# Side-chain swaps in a minibinder against MJ0142

The starting design is a 94-residue minibinder that lays two helices across a largely helical surface of MJ0142, a putative toxin from Methanocaldococcus jannaschii.

Target sequence: MRLKIMELRYKRELEKLIEKAEKSLEASENLYNSEFYDFAVSRIYYSMFYCVKALLLTKEINPKKHSGVLKMFAKEFIKTNELDVELFEYINEAYNYRQTADYDATIEIKKEEAEYLLHKGHIFLNKTKKYLISKNILKGENDNTKS

Starting binder sequence: SQKAIYDEELEALFAEQKKISDKFKAVKAALKEFLRQAKANGMDPKEAERIAKKFRKRLRKIQQRLKDQTAKIVKLLRKMLAHADEMRRLGLPQ

Computed backbone of the complex, before any changes:
Amino acid sequence: MRLKIMELRYKRELEKLIEKAEKSLEASENLYNSEFYDFAVSRIYYSMFYCVKALLLTKEINPKKHSGVLKMFAKEFIKTNELDVELFEYINEAYNYRQTADYDATIEIKKEEAEYLLHKGHIFLNKTKKYLISKNILKGENDNTKS
Amino acid sequence: SQKAIYDEELEALFAEQKKISDKFKAVKAALKEFLRQAKANGMDPKEAERIAKKFRKRLRKIQQRLKDQTAKIVKLLRKMLAHADEMRRLGLPQ
Repeated sequence: MRLKIMELRYKRELEKLIEKAEKSLEASENLYNSEFYDFAVSRIYYSMFYCVKALLLTKEINPKKHSGVLKMFAKEFIKTNELDVELFEYINEAYNYRQTADYDATIEIKKEEAEYLLHKGHIFLNKTKKYLISKNILKGENDNTKS
Repeated sequence: SQKAIYDEELEALFAEQKKISDKFKAVKAALKEFLRQAKANGMDPKEAERIAKKFRKRLRKIQQRLKDQTAKIVKLLRKMLAHADEMRRLGLPQ
């Protein structure tokens, strides 16, 4: 009973993180279409960040800082060859752009940069969900393999 | 072992990434403080913008350092994956 309750709590927290990732990416699309590229990049990064938090939670790891999240993602999923190194590259690129995004006009984000990151955000979310479905943590969306 | 050498190198690259990121945050904070003081003291907006451009040039340089650091980490991760794959093919411990 206690183990079953812990598994259900983890599953709900993972589902909430993926929902936040989905909502952040939807928001980024709207911001991109409205030509708010610096805001869009911020939402793209947080979509990837929530994905990585969900992935780390499957290994009972909950880092508090962004730098810890990136390092643990590399160590737990990339070094292990569980996920492609390109995903690490994508979230680091998004993190770097998000840090340099200028809400006070420090550095301008170009349309092409935001478009690139938006595309990689969709790849990141899709590969995260596929990984979690393959581990029977999430249910498939569109087929009879839902568990 | 080669795995231990790689692990130490990876830790060093992440430590450097954090150091570069902290430097970026410090310079960005200095720019924000400068802009606040320039407004409060009634500095000529054209002069304030000239100085702000110097800060932004420095921030762009640090942004490039962050990009280069990510590329170094990716390169090391690819080496570590290739080494692990070779050890597996040879039946050797990692």

All structures here, and all judgments of whether binding rises, falls or holds, are computed rather than measured.

Binder Phe14 on helix 1 joins Ile73, Val74 and Leu77 on helix 2 to cover a hydrophobic patch around target Phe88. Alongside, binder Asp7 and Glu11 pair with target lysines. Farther along the helices, binder Phe24, Lys28, Lys32 and Arg56 meet the target stretch from Gln99 to Thr106. Each variant is compared with its parent, the best design so far.

## R78Y

The interaction made by the R78Y variant is predicted to keep the strength of the parent. On helix 2, Arg78 rests against target Val85 and forms a salt bridge with target Glu86. Tyrosine preserves the packing without the charge, suggesting that this bridge is dispensable here. The swap is not kept.

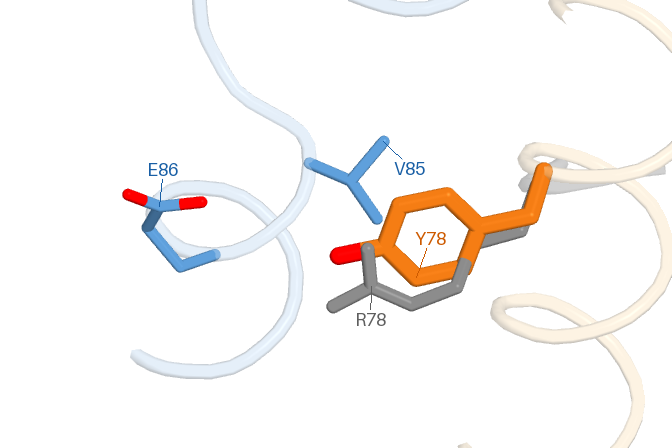
R78Y beside target Val85 and Glu86, with the old side chain gray, the new one orange and target residues blue. Throughout, dashed lines are the polar contacts of just the one model drawn; the text follows the consensus of the predictions, so the two can differ.

## E11D

Following E11D, the target is expected to be bound worse than by the parent. Glu11 on helix 1 bridges to target Lys71 and Lys75, whereas aspartate, a methylene shorter, reaches only Lys75. Binder Gln17 and Ser21 also lose hydrogen bonds, so the cost may extend beyond the missing bridge. The parent stays.

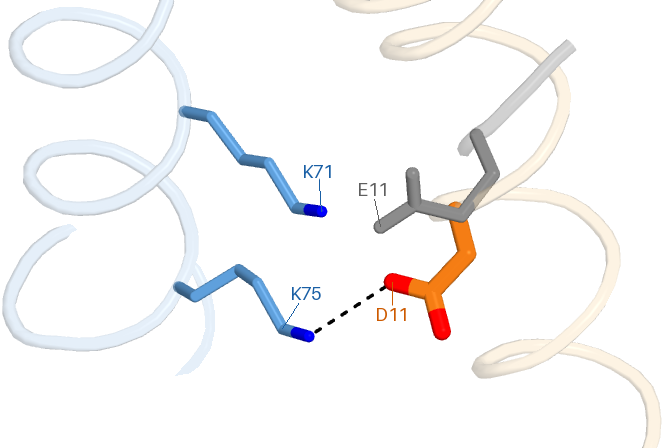
E11D with target Lys71 and Lys75.

## S21L/R56F/V74W

The S21L/R56F/V74W variant binds the target far worse in the prediction and is dropped. Binder Leu21 replaces a hydrogen bond to target Gln99 with packing against Gln99 and Tyr95. Binder Phe56 cannot make arginine's hydrogen bonds to the backbone of target Ala105 and Thr106, and binder Trp74 touches target Glu89 but leaves Phe88. Lost polar bonds and excess bulk are both plausible causes.

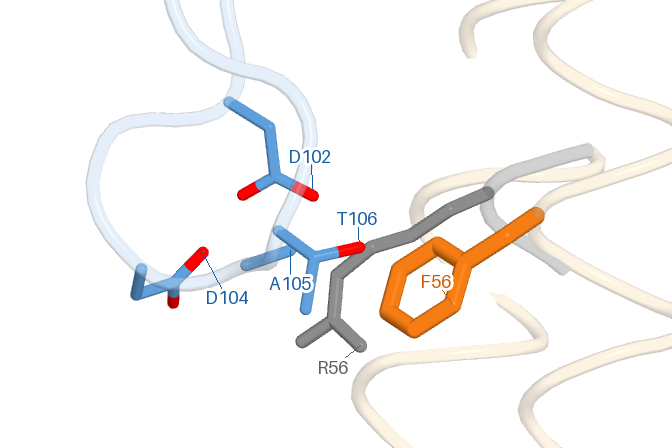
R56F near target Asp102, Asp104, Ala105 and Thr106.

## Q63Y

For Q63Y, the computed verdict is neutral. Gln63 on helix 2 hydrogen-bonds to target Thr100; tyrosine instead lies across target Asn96, Tyr97 and Thr100, while binder Leu66 loses touch with that asparagine. Broader packing may roughly repay the lost bond. The parent is unchanged.

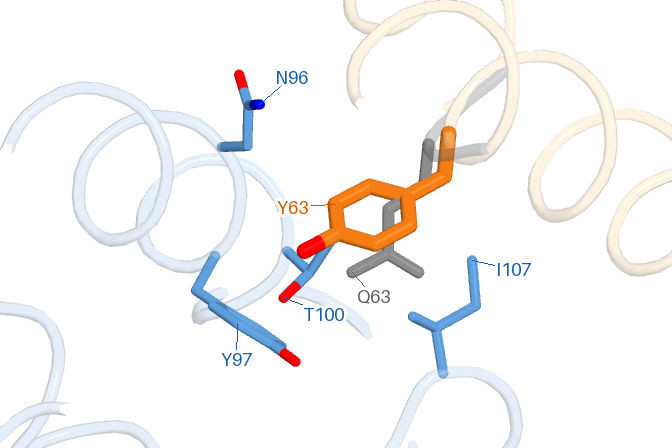
Q63Y among target Asn96, Tyr97, Thr100 and Ile107.

## R56L

The modelled interaction of the R56L variant loses a little strength against the parent. Leucine on helix 2 contacts target Thr106 and Ile107, but its side chain has no donors for the backbone of target Ala105 and Thr106. Nonpolar contact seems to replace arginine's hydrogen bonds only in part, and the swap is set aside.

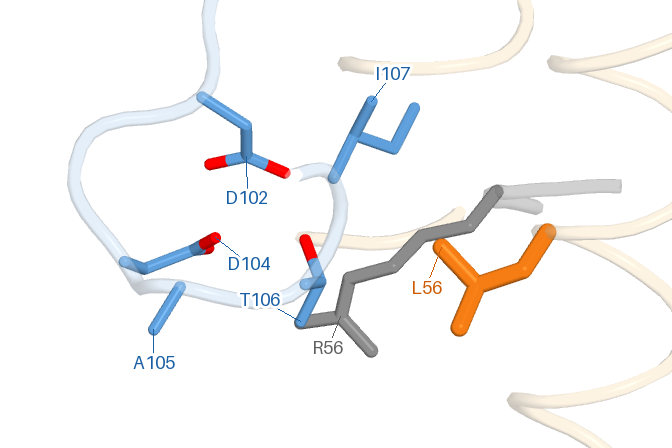
R56L with target Asp104, Ala105, Thr106 and Ile107.

## L10Y/F14D/F24H

After L10Y/F14D/F24H, the target is predicted to be held less well, so the parent remains. Binder Tyr10 still meets target Lys79, and binder His24 retains contact with target Gln99 and Thr100, adding a hydrogen bond to the latter. Binder Asp14, however, gives up phenylalanine's contacts with target Leu70, Lys71, Ala74 and Phe88. A carboxylate facing this greasy patch is a reasonable suspect, though its effect is not isolated.

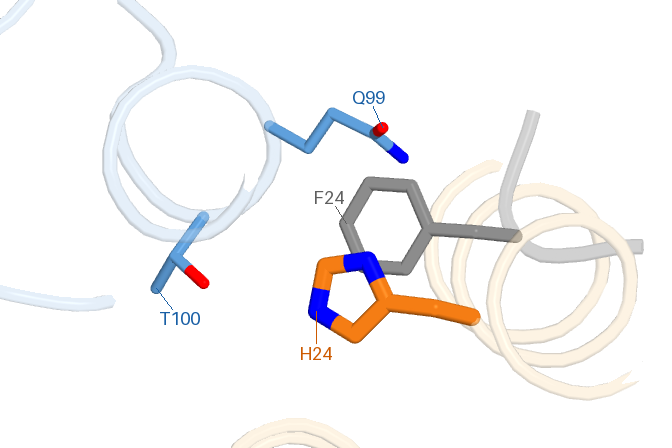
F24H beside target Gln99 and Thr100.

## F24Y

The F24Y variant is expected to bind about equally and is not adopted. The ring on helix 1 stays against target Thr100, loses contact with Gln99 and gains a hydrogen bond to target Thr106. The added hydroxyl appears to fit without bringing a net benefit.

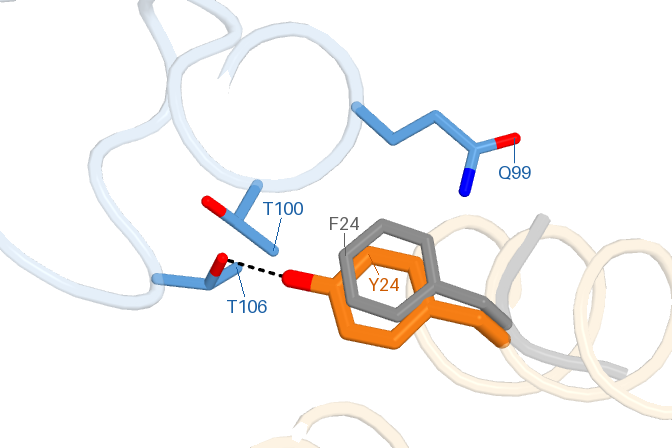
F24Y with target Gln99, Thr100 and Thr106.

## E11D/T70A/V74I

For E11D/T70A/V74I, the computed verdict is a gain, and this variant becomes the parent. Binder Asp11 again pairs only with target Lys75. On helix 2, Ala70 gives up threonine's hydrogen bond to target Asn96 and only grazes Asn92, while binder Ile74 offers a slightly larger hydrophobic group to target Phe88 and Glu89, the same partners valine has.

Contacts also shift at a distance: binder Phe24 and Leu59 now meet target Tyr103, and binder Arg56 lies against target Asp104. Since E11D alone is unfavorable, the benefit presumably comes from one or both helix 2 swaps, or from the combination.

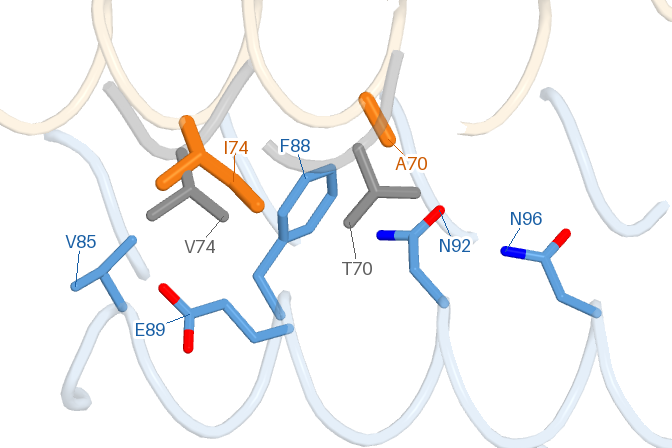
V74I and T70A with target Val85, Phe88, Glu89, Asn92 and Asn96.

## K32F

The interaction made by the K32F variant is modelled as matching the parent's strength. In this parent, Lys32 on helix 1 forms a salt bridge with target Asp102. Phenylalanine merely brushes target Asp102 and Tyr103, so the bridge seems to contribute little by itself. Lysine is retained.

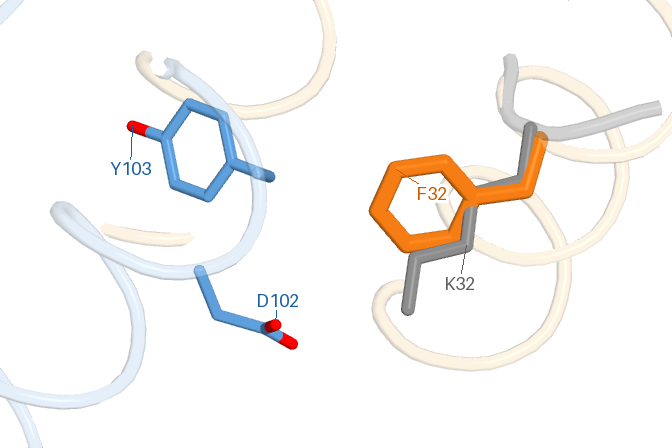
K32F next to target Asp102 and Tyr103.

## L10W/K32E/L59I

Following L10W/K32E/L59I, the target is expected to be bound far worse, and the variant is discarded. Binder Trp10 presses against target Ala74, Lys75 and Lys79, where leucine makes only light contact, and binder Asp11 loses its bridge to target Lys75. Binder Glu32 loses lysine's pairing with target Asp102, whose charge it now shares, while binder Ile59 keeps contact with target Tyr103. Crowding and charge reversal could both contribute.

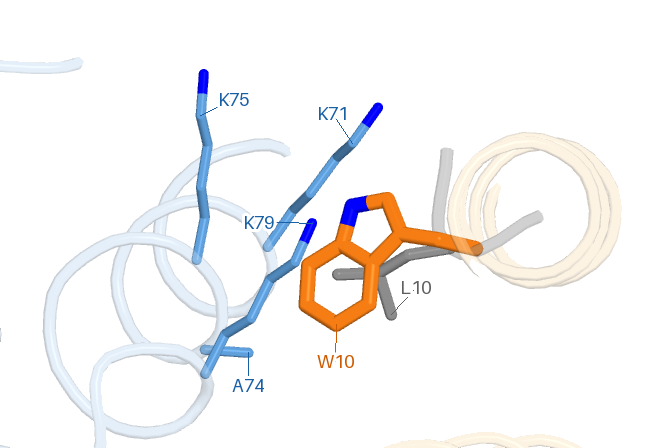
L10W among target Lys71, Ala74, Lys75 and Lys79.

## K25D

The K25D variant is predicted to bind slightly better and becomes the parent. Lys25 on helix 1 scarcely reaches target Tyr95, and aspartate makes similarly faint contact with target Tyr95 and Gln99. These contacts do not explain the improvement.

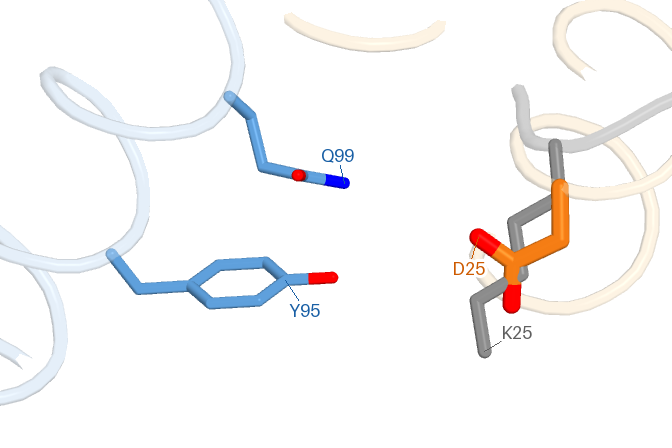
K25D near target Tyr95 and Gln99.

## K67I

K67I receives a neutral verdict in the computation. Lysine and isoleucine at this helix 2 position both lean on target Asn96, which suggests that the contact needs a hydrocarbon portion more than a charge. The parent keeps its lysine.

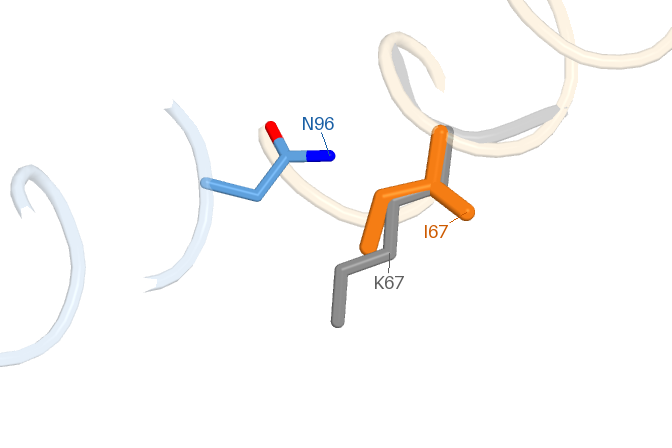
K67I beside target Asn96.

## L10W/L59V/A70H

The predicted interaction of the L10W/L59V/A70H variant loses strength against the parent, which stays. Binder Val59 still touches target Tyr103, and binder His70 reaches target Leu70 and Asn92, where alanine makes hardly any contact. Binder Trp10 again spreads over target Ala74, Lys75 and Lys79.

As in the earlier variant containing L10W, binder Asp11 parts from target Lys75 and binder Phe14 from target Leu70. The repetition suggests that tryptophan disturbs its neighbors, although neither variant tests it alone.

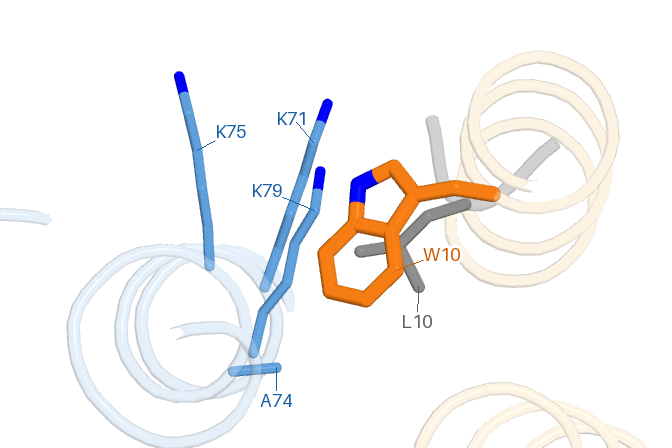
L10W with target Lys71, Ala74, Lys75 and Lys79.

## I73W

With I73W, the target is expected to be bound far worse than by the parent. Ile73 on helix 2 sits against target Phe88; tryptophan extends to target Leu70 and Asn92 as well. Yet the distant salt bridges from binder Lys32 and Arg56 to target Asp102 and Asp104 disappear. The large ring may act as a wedge that changes how the helices sit. Isoleucine stays.

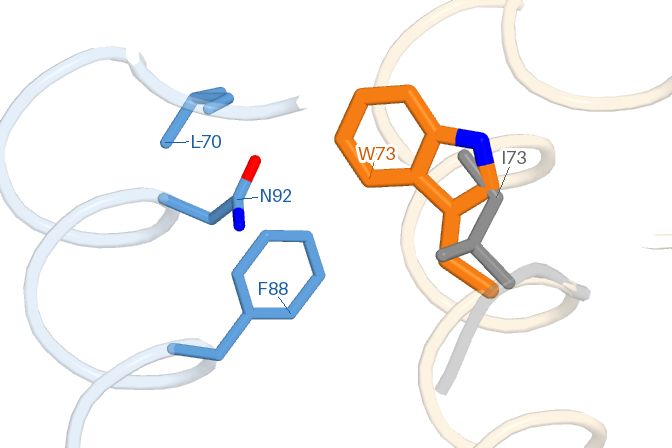
I73W among target Leu70, Phe88 and Asn92.

## K28H/L59Y/R78H

The K28H/L59Y/R78H variant binds worse as modelled and is not carried forward. Binder His28 remains against target Tyr103 but lacks lysine's hydrogen bond to Gln99 and bridge to Asp102. Likewise, binder His78 holds target Val85 without arginine's bridges to Glu86 and Glu89. Binder Tyr59 adds a hydrogen bond to the backbone of target Tyr103 and contact with Asp104. Histidine is short and mostly neutral, so the combined loss of charge pairing may outweigh those additions.

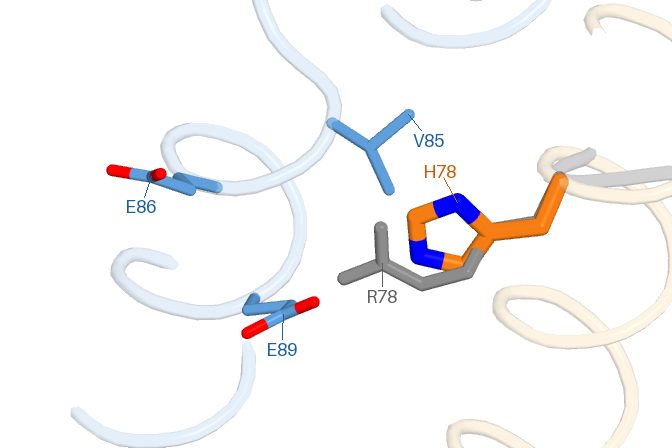
R78H with target Val85, Glu86 and Glu89.

## K28F/R56H/L81W

For K28F/R56H/L81W, the predicted verdict is a loss, and the parent stands. Binder Phe28 lies against target Asp102 and Tyr103 without lysine's polar bonds. Binder His56 trades the bridge to target Asp104 for a backbone hydrogen bond to Tyr103. Binder Trp81 gains a hydrogen bond to target Asn81 but leaves Lys79. Removing positive charge opposite the target's aspartates is again a plausible, unproven cause.

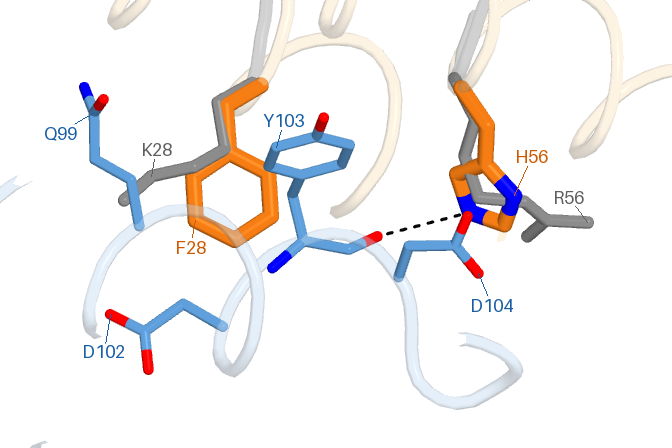
R56H and K28F near target Gln99, Asp102, Tyr103 and Asp104.

## Q17Y

The interaction made by the Q17Y variant gains a little predicted strength, making it the new parent. Gln17 on helix 1 only skims target Asn92. Tyrosine lies against target His66, Ser67 and Leu70 and hydrogen-bonds to the histidine. A ring with a polar tip appears well suited to this partly polar, partly hydrophobic surface.

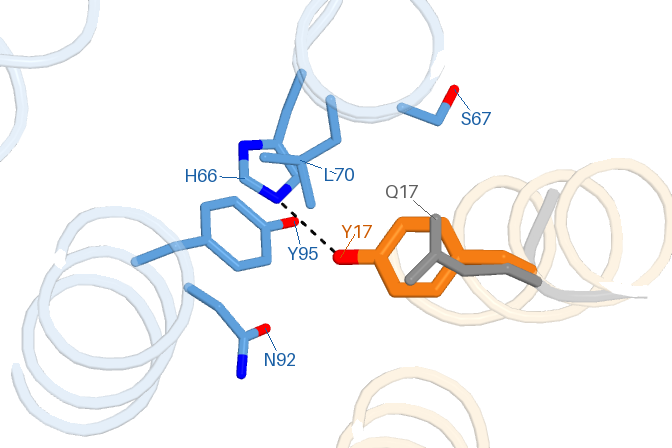
Q17Y with target His66, Ser67, Leu70 and Asn92.

## F14I

Following F14I, the target is expected to be bound about as well as by the parent. Binder Phe14 spans target Leu70, Lys71, Ala74 and Phe88, whereas isoleucine contacts just target Lys71 and Lys75. The ring seems less essential than its position suggests, but the swap offers no advantage and is not kept.

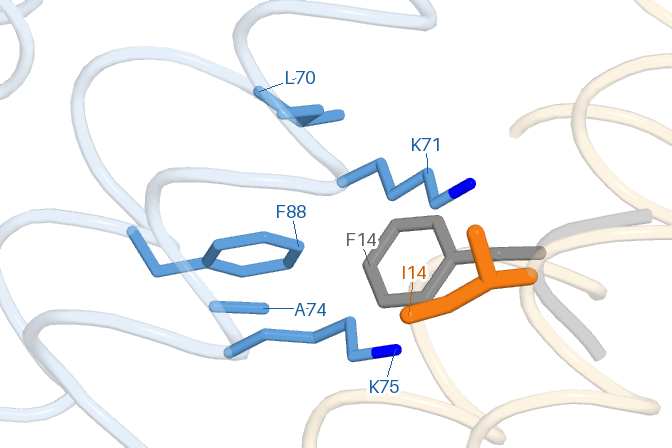
F14I among target Leu70, Lys71, Ala74, Lys75 and Phe88.

## F14N

The F14N variant is also predicted to bind about equally, leaving the parent in place. Of the ring's partners, the small, polar asparagine retains only target Lys71. Neighboring binder Tyr17 might compensate by covering target Leu70, but the contacts do not establish why so much packing can be spared.

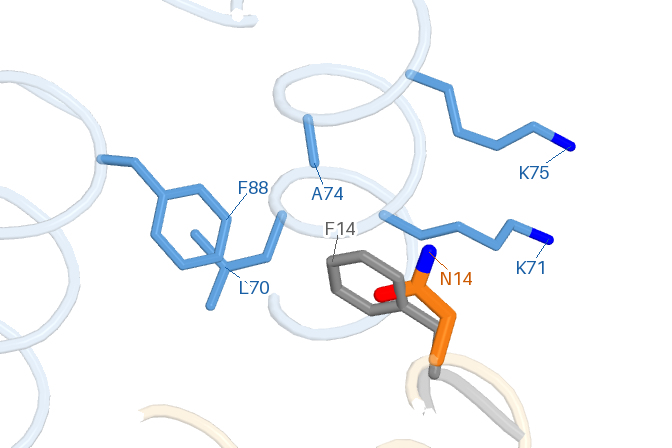
F14N among target Leu70, Lys71, Ala74, Lys75 and Phe88.

## The final design: E11D/Q17Y/K25D/T70A/V74I

The best design overall combines E11D/T70A/V74I with K25D and Q17Y. It is predicted to bind far better than the starting design, and its interface is modelled with confidence.

Final binder sequence: SQKAIYDEELDALFAEYKKISDKFDAVKAALKEFLRQAKANGMDPKEAERIAKKFRKRLRKIQQRLKDQAAKIIKLLRKMLAHADEMRRLGLPQ

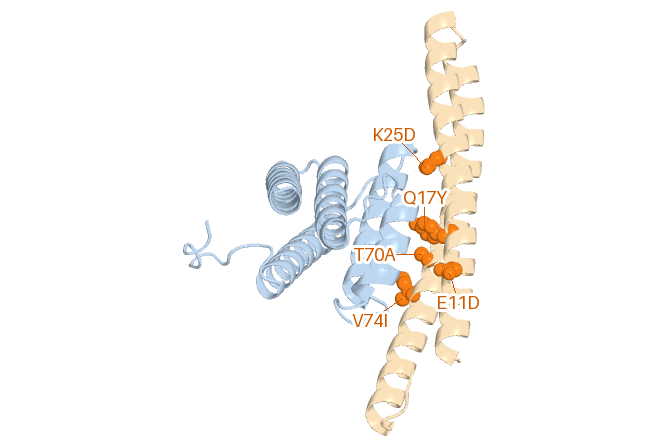
The whole final complex, with the target pale blue, the binder pale orange and side chains that differ from the start as orange spheres.

## What this target wants from a binder

The predictions favor medium-sized hydrophobic side chains over the patch around target Val85 and Phe88, supplied by binder Ile73, Ile74 and Leu77, with a small alanine nearby at binder position 70. Tyrosine at binder position 17 adds a modest benefit, reaching target His66. With it present, binder position 14 accepts phenylalanine, isoleucine or asparagine.

At the other end, the favored designs surround target Tyr103 with binder Phe24, Lys28 and Leu59. They set basic side chains at binder positions 28, 32, 56 and 60 near target Asp102 and Asp104, and binder Arg78 opposite target Glu86 and Glu89. Acids at binder positions 7 and 11 face target Lys79 and Lys75, and aspartate is slightly preferred to lysine at binder position 25.

An individual salt bridge can be expendable, but variants that remove several fare worse. The predictions also argue against tryptophan at binder position 73 and, less certainly because the evidence comes from combined swaps, against tryptophan at 10 or 74 and acids at 14 or 32.